# Supplementary Note: Residue-Level Changes in a Minibinder to a Tail Assembly Chaperone

## The site and the starting design

The target was a tail assembly chaperone from Lactobacillaceae; the sequence used may represent one domain of it. Such proteins assist in building the tails of bacteriophages. The chosen site poses a mixed chemical problem. Aromatic and aliphatic side chains offer greasy surface to bury, but asparagines, lysines and glutamates lie among them, so a binder must supply apolar bulk in some places and matched charge or hydrogen bonding in others, often within one helical turn.

All structures and binding effects described here were computed with a predictive model, and none was measured.

Target sequence: MLKLDLRNKDGKVEHFQETFVPALKLIEGLKLTPENFPDLDESDWMEKNAEFMASCFEDKSVTKQRILDGVAAWDFNKVFNTFNQQLFGIDPKKVAASESAEKKH

Starting binder sequence, 72 residues: SEHRREVIEELKEEVEALLEVARSRNMDPDLIRKLEDLLRELEENPDEPNTAFHGTWKIIHLAIPVVAELAQ

Here is the predicted structure of the unmutated complex.
Amino acid sequence: MLKLDLRNKDGKVEHFQETFVPALKLIEGLKLTPENFPDLDESDWMEKNAEFMASCFEDKSVTKQRILDGVAAWDFNKVFNTFNQQLFGIDPKKVAASESAEKKH
Amino acid sequence: SEHRREVIEELKEEVEALLEVARSRNMDPDLIRKLEDLLRELEENPDEPNTAFHGTWKIIHLAIPVVAELAQ
């Protein structure tokens, strides 16, 4: 499940969810690497990442521009990191905690 | 800025968590080296504009084989 919280123009937070994301989005996301896009600057990466996030929602109100307007500037990297963990089903800290617990038997 | 450094610290913690697993499982030395290189990049470039964006994507690529090892 993907979750995304976006402030609207009235300052209210709207909550968006996506319960089905095609596996194709994993392939598309894995191509978004510095090696494939060596010339992108910080603003280019913000736009590309927002476009990718929007593309994962069937709700057409979740657009690149809506995300860029609705996420605080200082939160954008954190919001994107959380989004990727949800999309790929990867939480490095939980993986490490589970490994430590298994070693204790 | 302060917010960028907070994101970089979070990314460093995530890389350290992946390294802990990879070392504990004695995984591919090239994977461990790539995780160490990413940790160093995050430590050495906290003020570079693209560090957080690059780190976010690099973590996903490096995390996949680590998670796959634990699924065995």

In the starting model, two binder helices covered the site. Helix 1 ran along the target's Asn77, Asn81, Pro92 and Lys93 and on towards Glu99. Helix 3 placed binder Trp57 among target Leu32, Phe52, Phe80 and Phe88. Each candidate below was compared with the reference, meaning the best design up to that point.

## Val7Phe

Binder Val7, on helix 1, made apolar contact with target Asn77. The mutation to phenylalanine exchanged a small aliphatic side chain for a large aromatic one. By the model, this candidate was far more likely to bind, and Phe7 was carried into the reference. The new ring touched Lys78 and Asn81 as well as Asn77, while binder Ala52 lost its contact with Asn77. The larger apolar surface probably accounts for the broader contact.

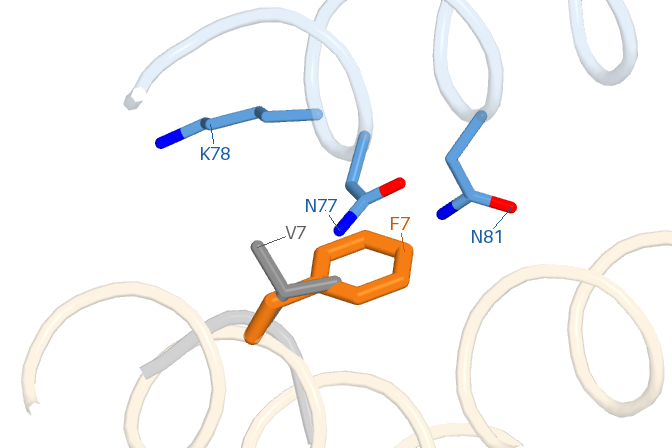
Val7Phe, with the old side chain in gray, the new one in orange and target residues Asn77, Lys78 and Asn81 in blue. These views use one predicted model apiece and draw its polar contacts as dashes; the text counts only contacts that most of the models share.

## Arg4Asn

Near the start of helix 1, binder Arg4 formed a salt bridge with target Glu42. Asparagine is shorter and uncharged. The predicted effect was strongly negative, and the reference kept Arg4. Asn4 came only marginally near target Asn77, and the salt bridge was gone. Binder Asn50 also lost its side-chain hydrogen bonds to the backbone of Leu40 and Glu42. Loss of the positive charge opposite Glu42 is a likely contributor.

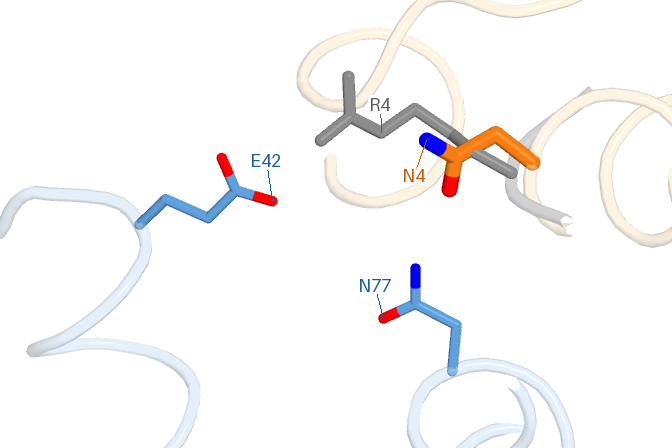
Arg4Asn, shown with target residues Glu42 and Asn77.

## Glu10Phe

Binder Glu10, one helical turn beyond Phe7 on the same helix, lay at the edge of target Lys78 and Asn81 in the reference, with only slight contact. Phenylalanine replaced its negative charge with an aromatic ring. The candidate was less likely to bind, by the model, so Glu10 stayed. Phe10 made only slight contact with Asn81 and Lys93, and binder Glu14 lost its hydrogen bond to Asn81. An apolar ring cannot offer the lysines a matching charge, which may explain part of the result.

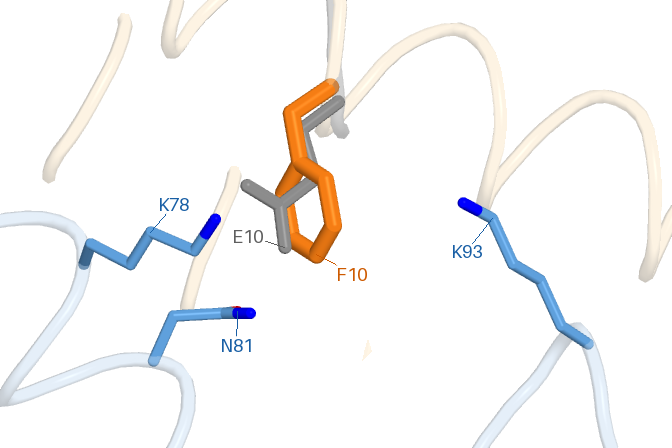
Glu10Phe, shown with target residues Lys78, Asn81 and Lys93.

## Phe7Gln

This mutation returned to position 7, where the reference's Phe7 touched target Asn77, Lys78 and Asn81. Glutamine is polar and lacks the ring. The model rated the candidate far less likely to bind, and Phe7 was retained. Gln7 kept only the contact with Asn77, and some contacts further along helix 1 disappeared, including that of binder Ala17 with Pro92. The smaller apolar surface is a plausible cause.

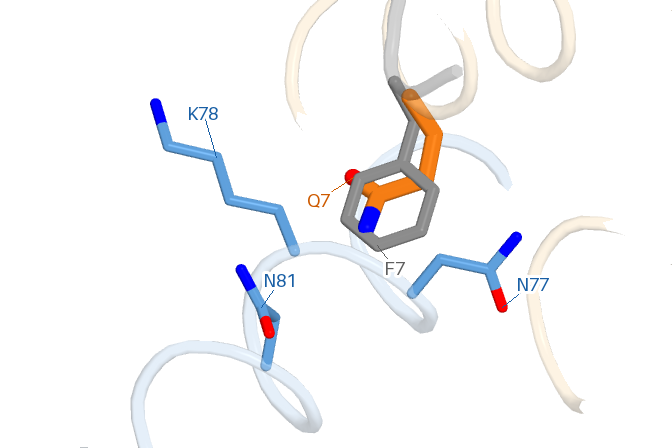
Phe7Gln, shown with target residues Asn77, Lys78 and Asn81.

## Phe7Tyr

Tyrosine preserved the aromatic ring of Phe7, with its contacts to target Asn77, Lys78 and Asn81 at stake, and added a hydroxyl group. Again the predicted effect was strongly negative, leaving the reference unchanged. Tyr7 touched the same three residues, but the model lost the Arg4 salt bridge with Glu42 and the hydrogen bonds from binder Asn50 to the backbone of Leu40 and Glu42. The added polar group may be poorly accommodated here, although the contacts at position 7 do not show why.

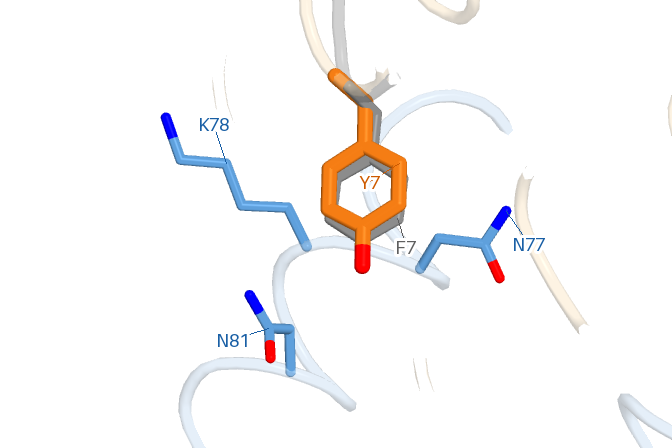
Phe7Tyr, shown with target residues Asn77, Lys78 and Asn81.

## Phe53Ile

On helix 3, binder Phe53 packed against target Glu42, Trp45, Met46 and Phe76. Isoleucine is also apolar, but smaller and not aromatic. The candidate was more likely to bind, by the model, and Ile53 joined Phe7 in the reference. Ile53 itself kept only the contact with Trp45. Elsewhere, binder Val67 gained contact with Ile90, while Ser24 lost a hydrogen bond to Glu99 and Leu70 its contact with Val95. Fewer local contacts accompanied a better prediction, so the contact pattern does not explain the gain.

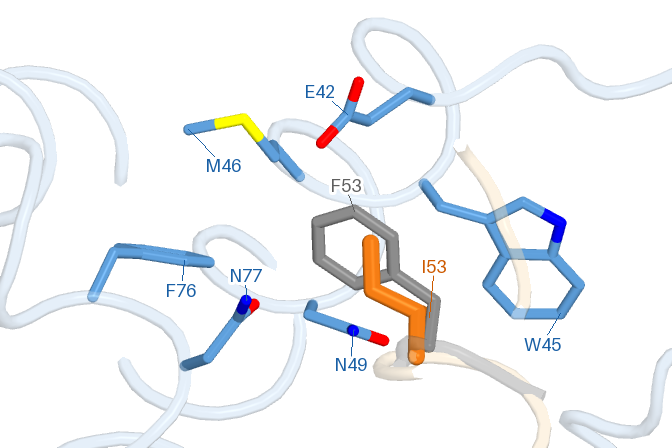
Phe53Ile, shown with target residues Glu42, Trp45, Met46, Asn49, Phe76 and Asn77.

## Arg25Lys

Towards the far end of helix 1, binder Arg25 packed against target Glu99 and formed a salt bridge with it. Lysine carries the same charge on a different side chain. The predicted effect was neutral: the candidate was about as likely to bind as the reference, which kept Arg25. Lys25 maintained the salt bridge, and binder Leu70 gained contact with Glu99. Conservation of the positive charge probably explains the small difference.

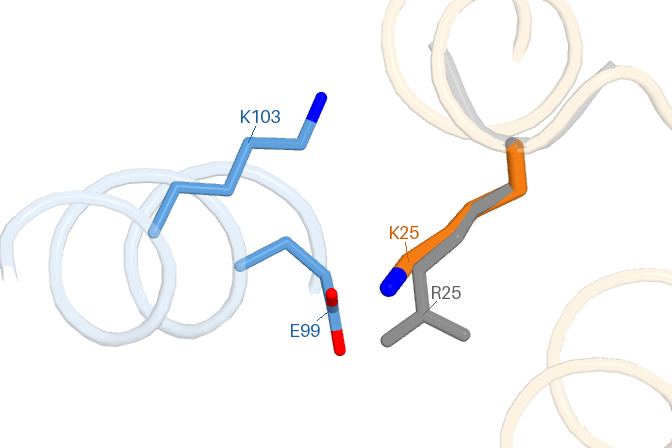
Arg25Lys, shown with target residues Glu99 and Lys103.

## Phe7Ala

Alanine at position 7 removed nearly all of the side chain that touched target Asn77, Lys78 and Asn81. The candidate was less likely to bind, by the model, and Phe7 remained. Ala7 still touched Asn77 but no longer reached Lys78 or Asn81. Lost apolar bulk is the simplest inference.

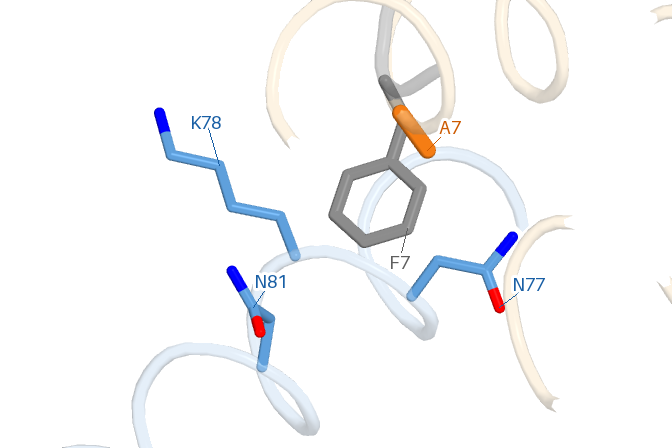
Phe7Ala, shown with target residues Asn77, Lys78 and Asn81.

## Ala63Tyr

Binder Ala63, on helix 3, made a small apolar contact with target Ile90. Tyrosine introduced a large aromatic side chain with a hydroxyl group. Here the predicted effect was strongly negative, and Ala63 was kept. Tyr63 gained local contacts, touching Asp91, Pro92 and Val95 in addition to Ile90. On helix 1, however, the Arg4 salt bridge with Glu42 and the Glu14 hydrogen bond to Asn81 were both lost. The added bulk may have disturbed the fit between the two proteins.

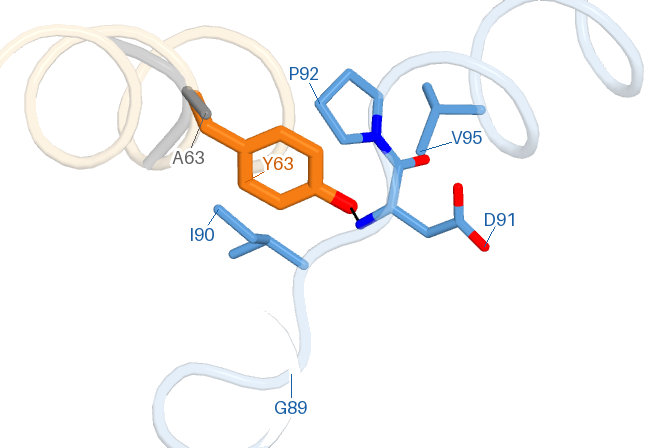
Ala63Tyr, shown with target residues Gly89, Ile90, Asp91, Pro92 and Val95.

## Glu14Ala

Binder Glu14, midway along helix 1, hydrogen-bonded to target Asn81 and Gln85 and packed against Pro92 and Lys93. Alanine eliminated its charge and its hydrogen-bonding group. The model judged this candidate far less likely to bind, so the reference stood. Ala14 touched only Pro92. New contacts elsewhere, including a hydrogen bond between binder His54 and Trp45, did not offset the change. The missing hydrogen bonds to two polar target residues offer a likely reason.

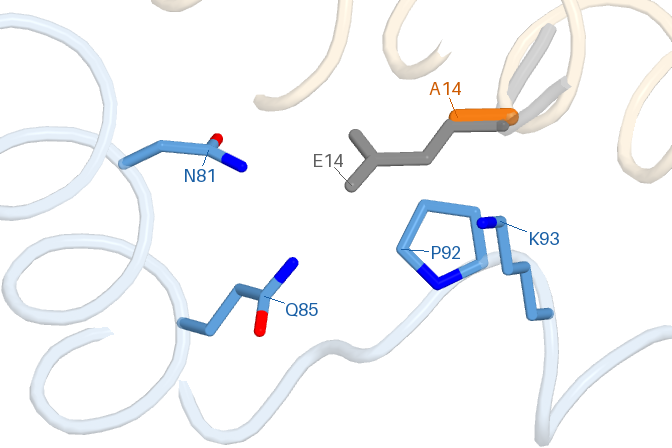
Glu14Ala, shown with target residues Asn81, Gln85, Pro92 and Lys93.

## Phe7His

Histidine replaced the apolar ring of Phe7, which touched target Asn77, Lys78 and Asn81, with a smaller, polar aromatic ring. Far less likely to bind, by the model, the candidate was set aside. His7 touched the same three residues, and no other contact changes were seen. Its greater polarity may matter, but the contact pattern alone does not account for the size of the effect.

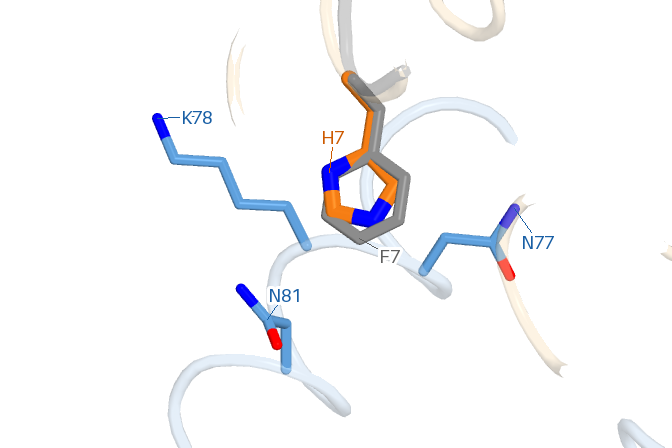
Phe7His, shown with target residues Asn77, Lys78 and Asn81.

## Glu13Ala

Next to Glu14 on helix 1, binder Glu13 packed against target Lys93 and formed a salt bridge with it. Alanine removed the negative charge. The predicted effect was negative, and Glu13 was retained. Ala13 had no lasting contact with the target. Binder Ser24 regained a hydrogen bond to Glu99, and Leu70 regained contact with Val95, without compensating in the prediction. Loss of the charge pairing with Lys93 is the probable reason.

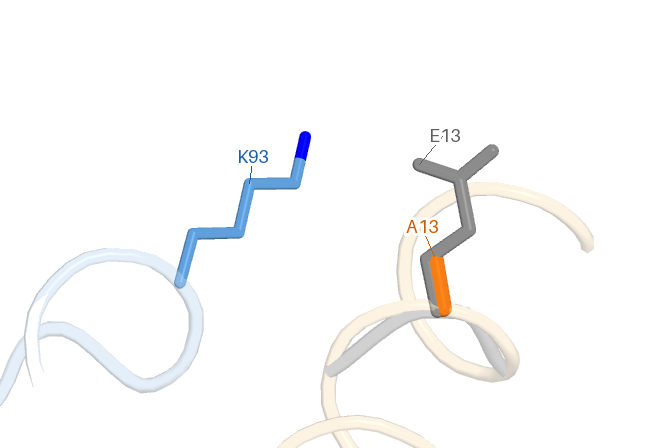
Glu13Ala, shown with target residue Lys93.

## Ala17Lys

Binder Ala17, a turn after Glu13 on helix 1, made a compact apolar contact with target Pro92. Lysine added length and a positive charge. The candidate was far less likely to bind, by the model, and Ala17 stayed in the reference. Lys17 lay against Glu99 instead, while Glu13 lost both its packing and its salt bridge with Lys93, and Glu14 lost contact with Pro92. A further positive charge in the neighbourhood of Lys93 may have been unfavourable.

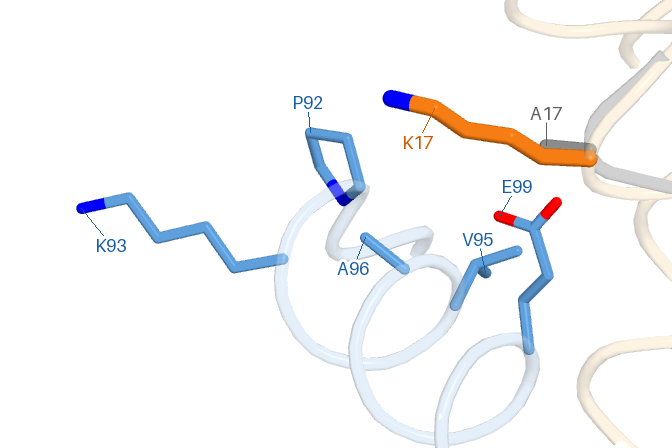
Ala17Lys, shown with target residues Pro92, Lys93, Val95, Ala96 and Glu99.

## Phe7Glu

Glutamate gave position 7 a negative charge in place of the phenyl ring that lay against target Asn77, Lys78 and Asn81. The predicted effect was strongly negative, and Phe7 was kept. Glu7 packed against and hydrogen-bonded to Asn77, and binder Glu10 gained a salt bridge with Lys93. These polar gains did not make up for the change, which suggests that apolar surface counts for more at this position.

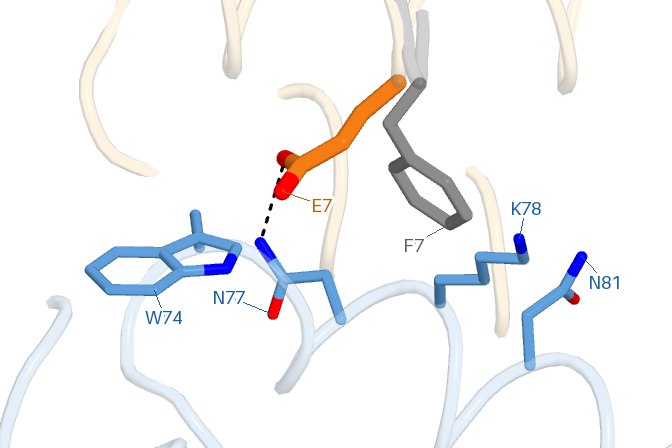
Phe7Glu, shown with target residues Trp74, Asn77, Lys78 and Asn81.

## Leu11Met

Binder Leu11, on helix 1, had only a marginal contact with target Asn81. Methionine is likewise apolar, but unbranched and more flexible. The model considered the candidate less likely to bind, and Leu11 was retained. Met11 made no lasting contact with the target, while Ile53 gained contact with Glu42 and binder Ile64 with Phe88. These changes do not explain the poorer prediction.

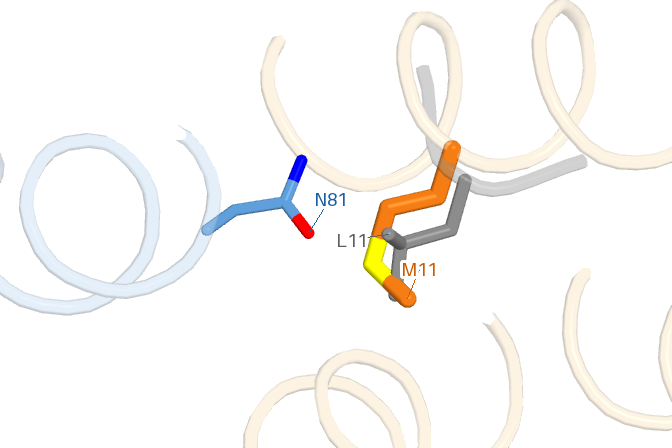
Leu11Met, shown with target residue Asn81.

## Thr56Ile

Binder Thr56, on helix 3 beside Trp57, packed against target Phe80 and Asn81. Isoleucine exchanged its hydroxyl group for additional hydrocarbon. The candidate was more likely to bind, by the model, and Ile56 was adopted. Ile56 kept both contacts and added one with Asn77, while Ile53 gained contact with Glu42. Greater apolar surface next to Phe80 is a reasonable explanation.

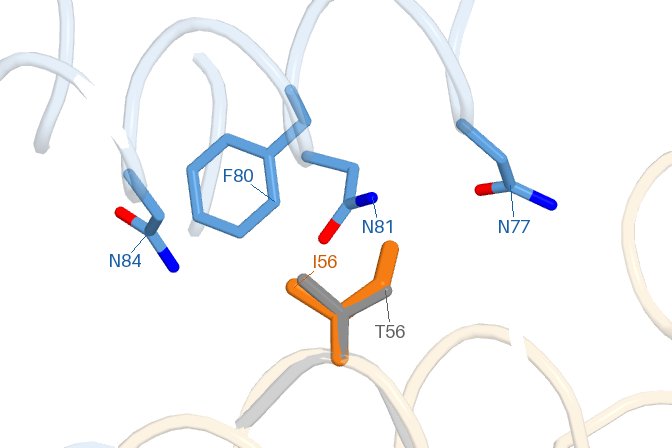
Thr56Ile, shown with target residues Asn77, Phe80, Asn81 and Asn84.

## The final design

The best design overall carried Val7Phe + Phe53Ile + Thr56Ile. By the model, it was far more likely to bind than the starting design, and its predicted interface was confident.

Final binder sequence: SEHRREFIEELKEEVEALLEVARSRNMDPDLIRKLEDLLRELEENPDEPNTAIHGIWKIIHLAIPVVAELAQ

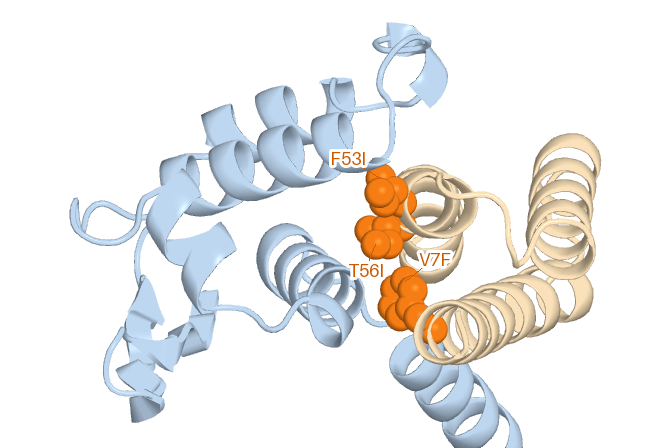
The whole final complex, with the target in pale blue, the binder in pale orange and the side chains that differ from the start as orange spheres.

## What this target wants from a binder

The predictions favor a binder that combines an apolar centre with well-placed charges. At position 7, facing target Asn77, Lys78 and Asn81, phenylalanine was preferred to valine, alanine, glutamine, tyrosine, histidine and glutamate. A large, wholly apolar ring is the best summary; aromaticity or contact alone is not enough, since tyrosine and histidine touched the same residues.

On helix 3, isoleucine was favored at position 56, near Phe80, and at position 53, near Trp45, though the benefit at 53 remains unexplained. Trp57 had the broadest contacts with the target's greasy pocket, but no substitution tested it.

Charge appears to matter along helix 1. The predictions support a positive residue at position 4 opposite Glu42, and glutamates at 13 and 14 near Lys93, Asn81 and Gln85. Glu10 was also preferred to phenylalanine, and the final model paired it with Lys78. At position 25, either arginine or lysine seems able to answer Glu99.

The substitutions to avoid, on this evidence, are polar or shortened side chains at position 7, loss of the charges at 4, 13 and 14, lysine at 17 near Pro92 and Lys93, and tyrosine at 63 near Ile90. Each position other than 7 was tested with a single replacement, so those preferences are tentative. Tyr63 and Phe53Ile also show that counting local contacts is a poor guide to the predicted effect.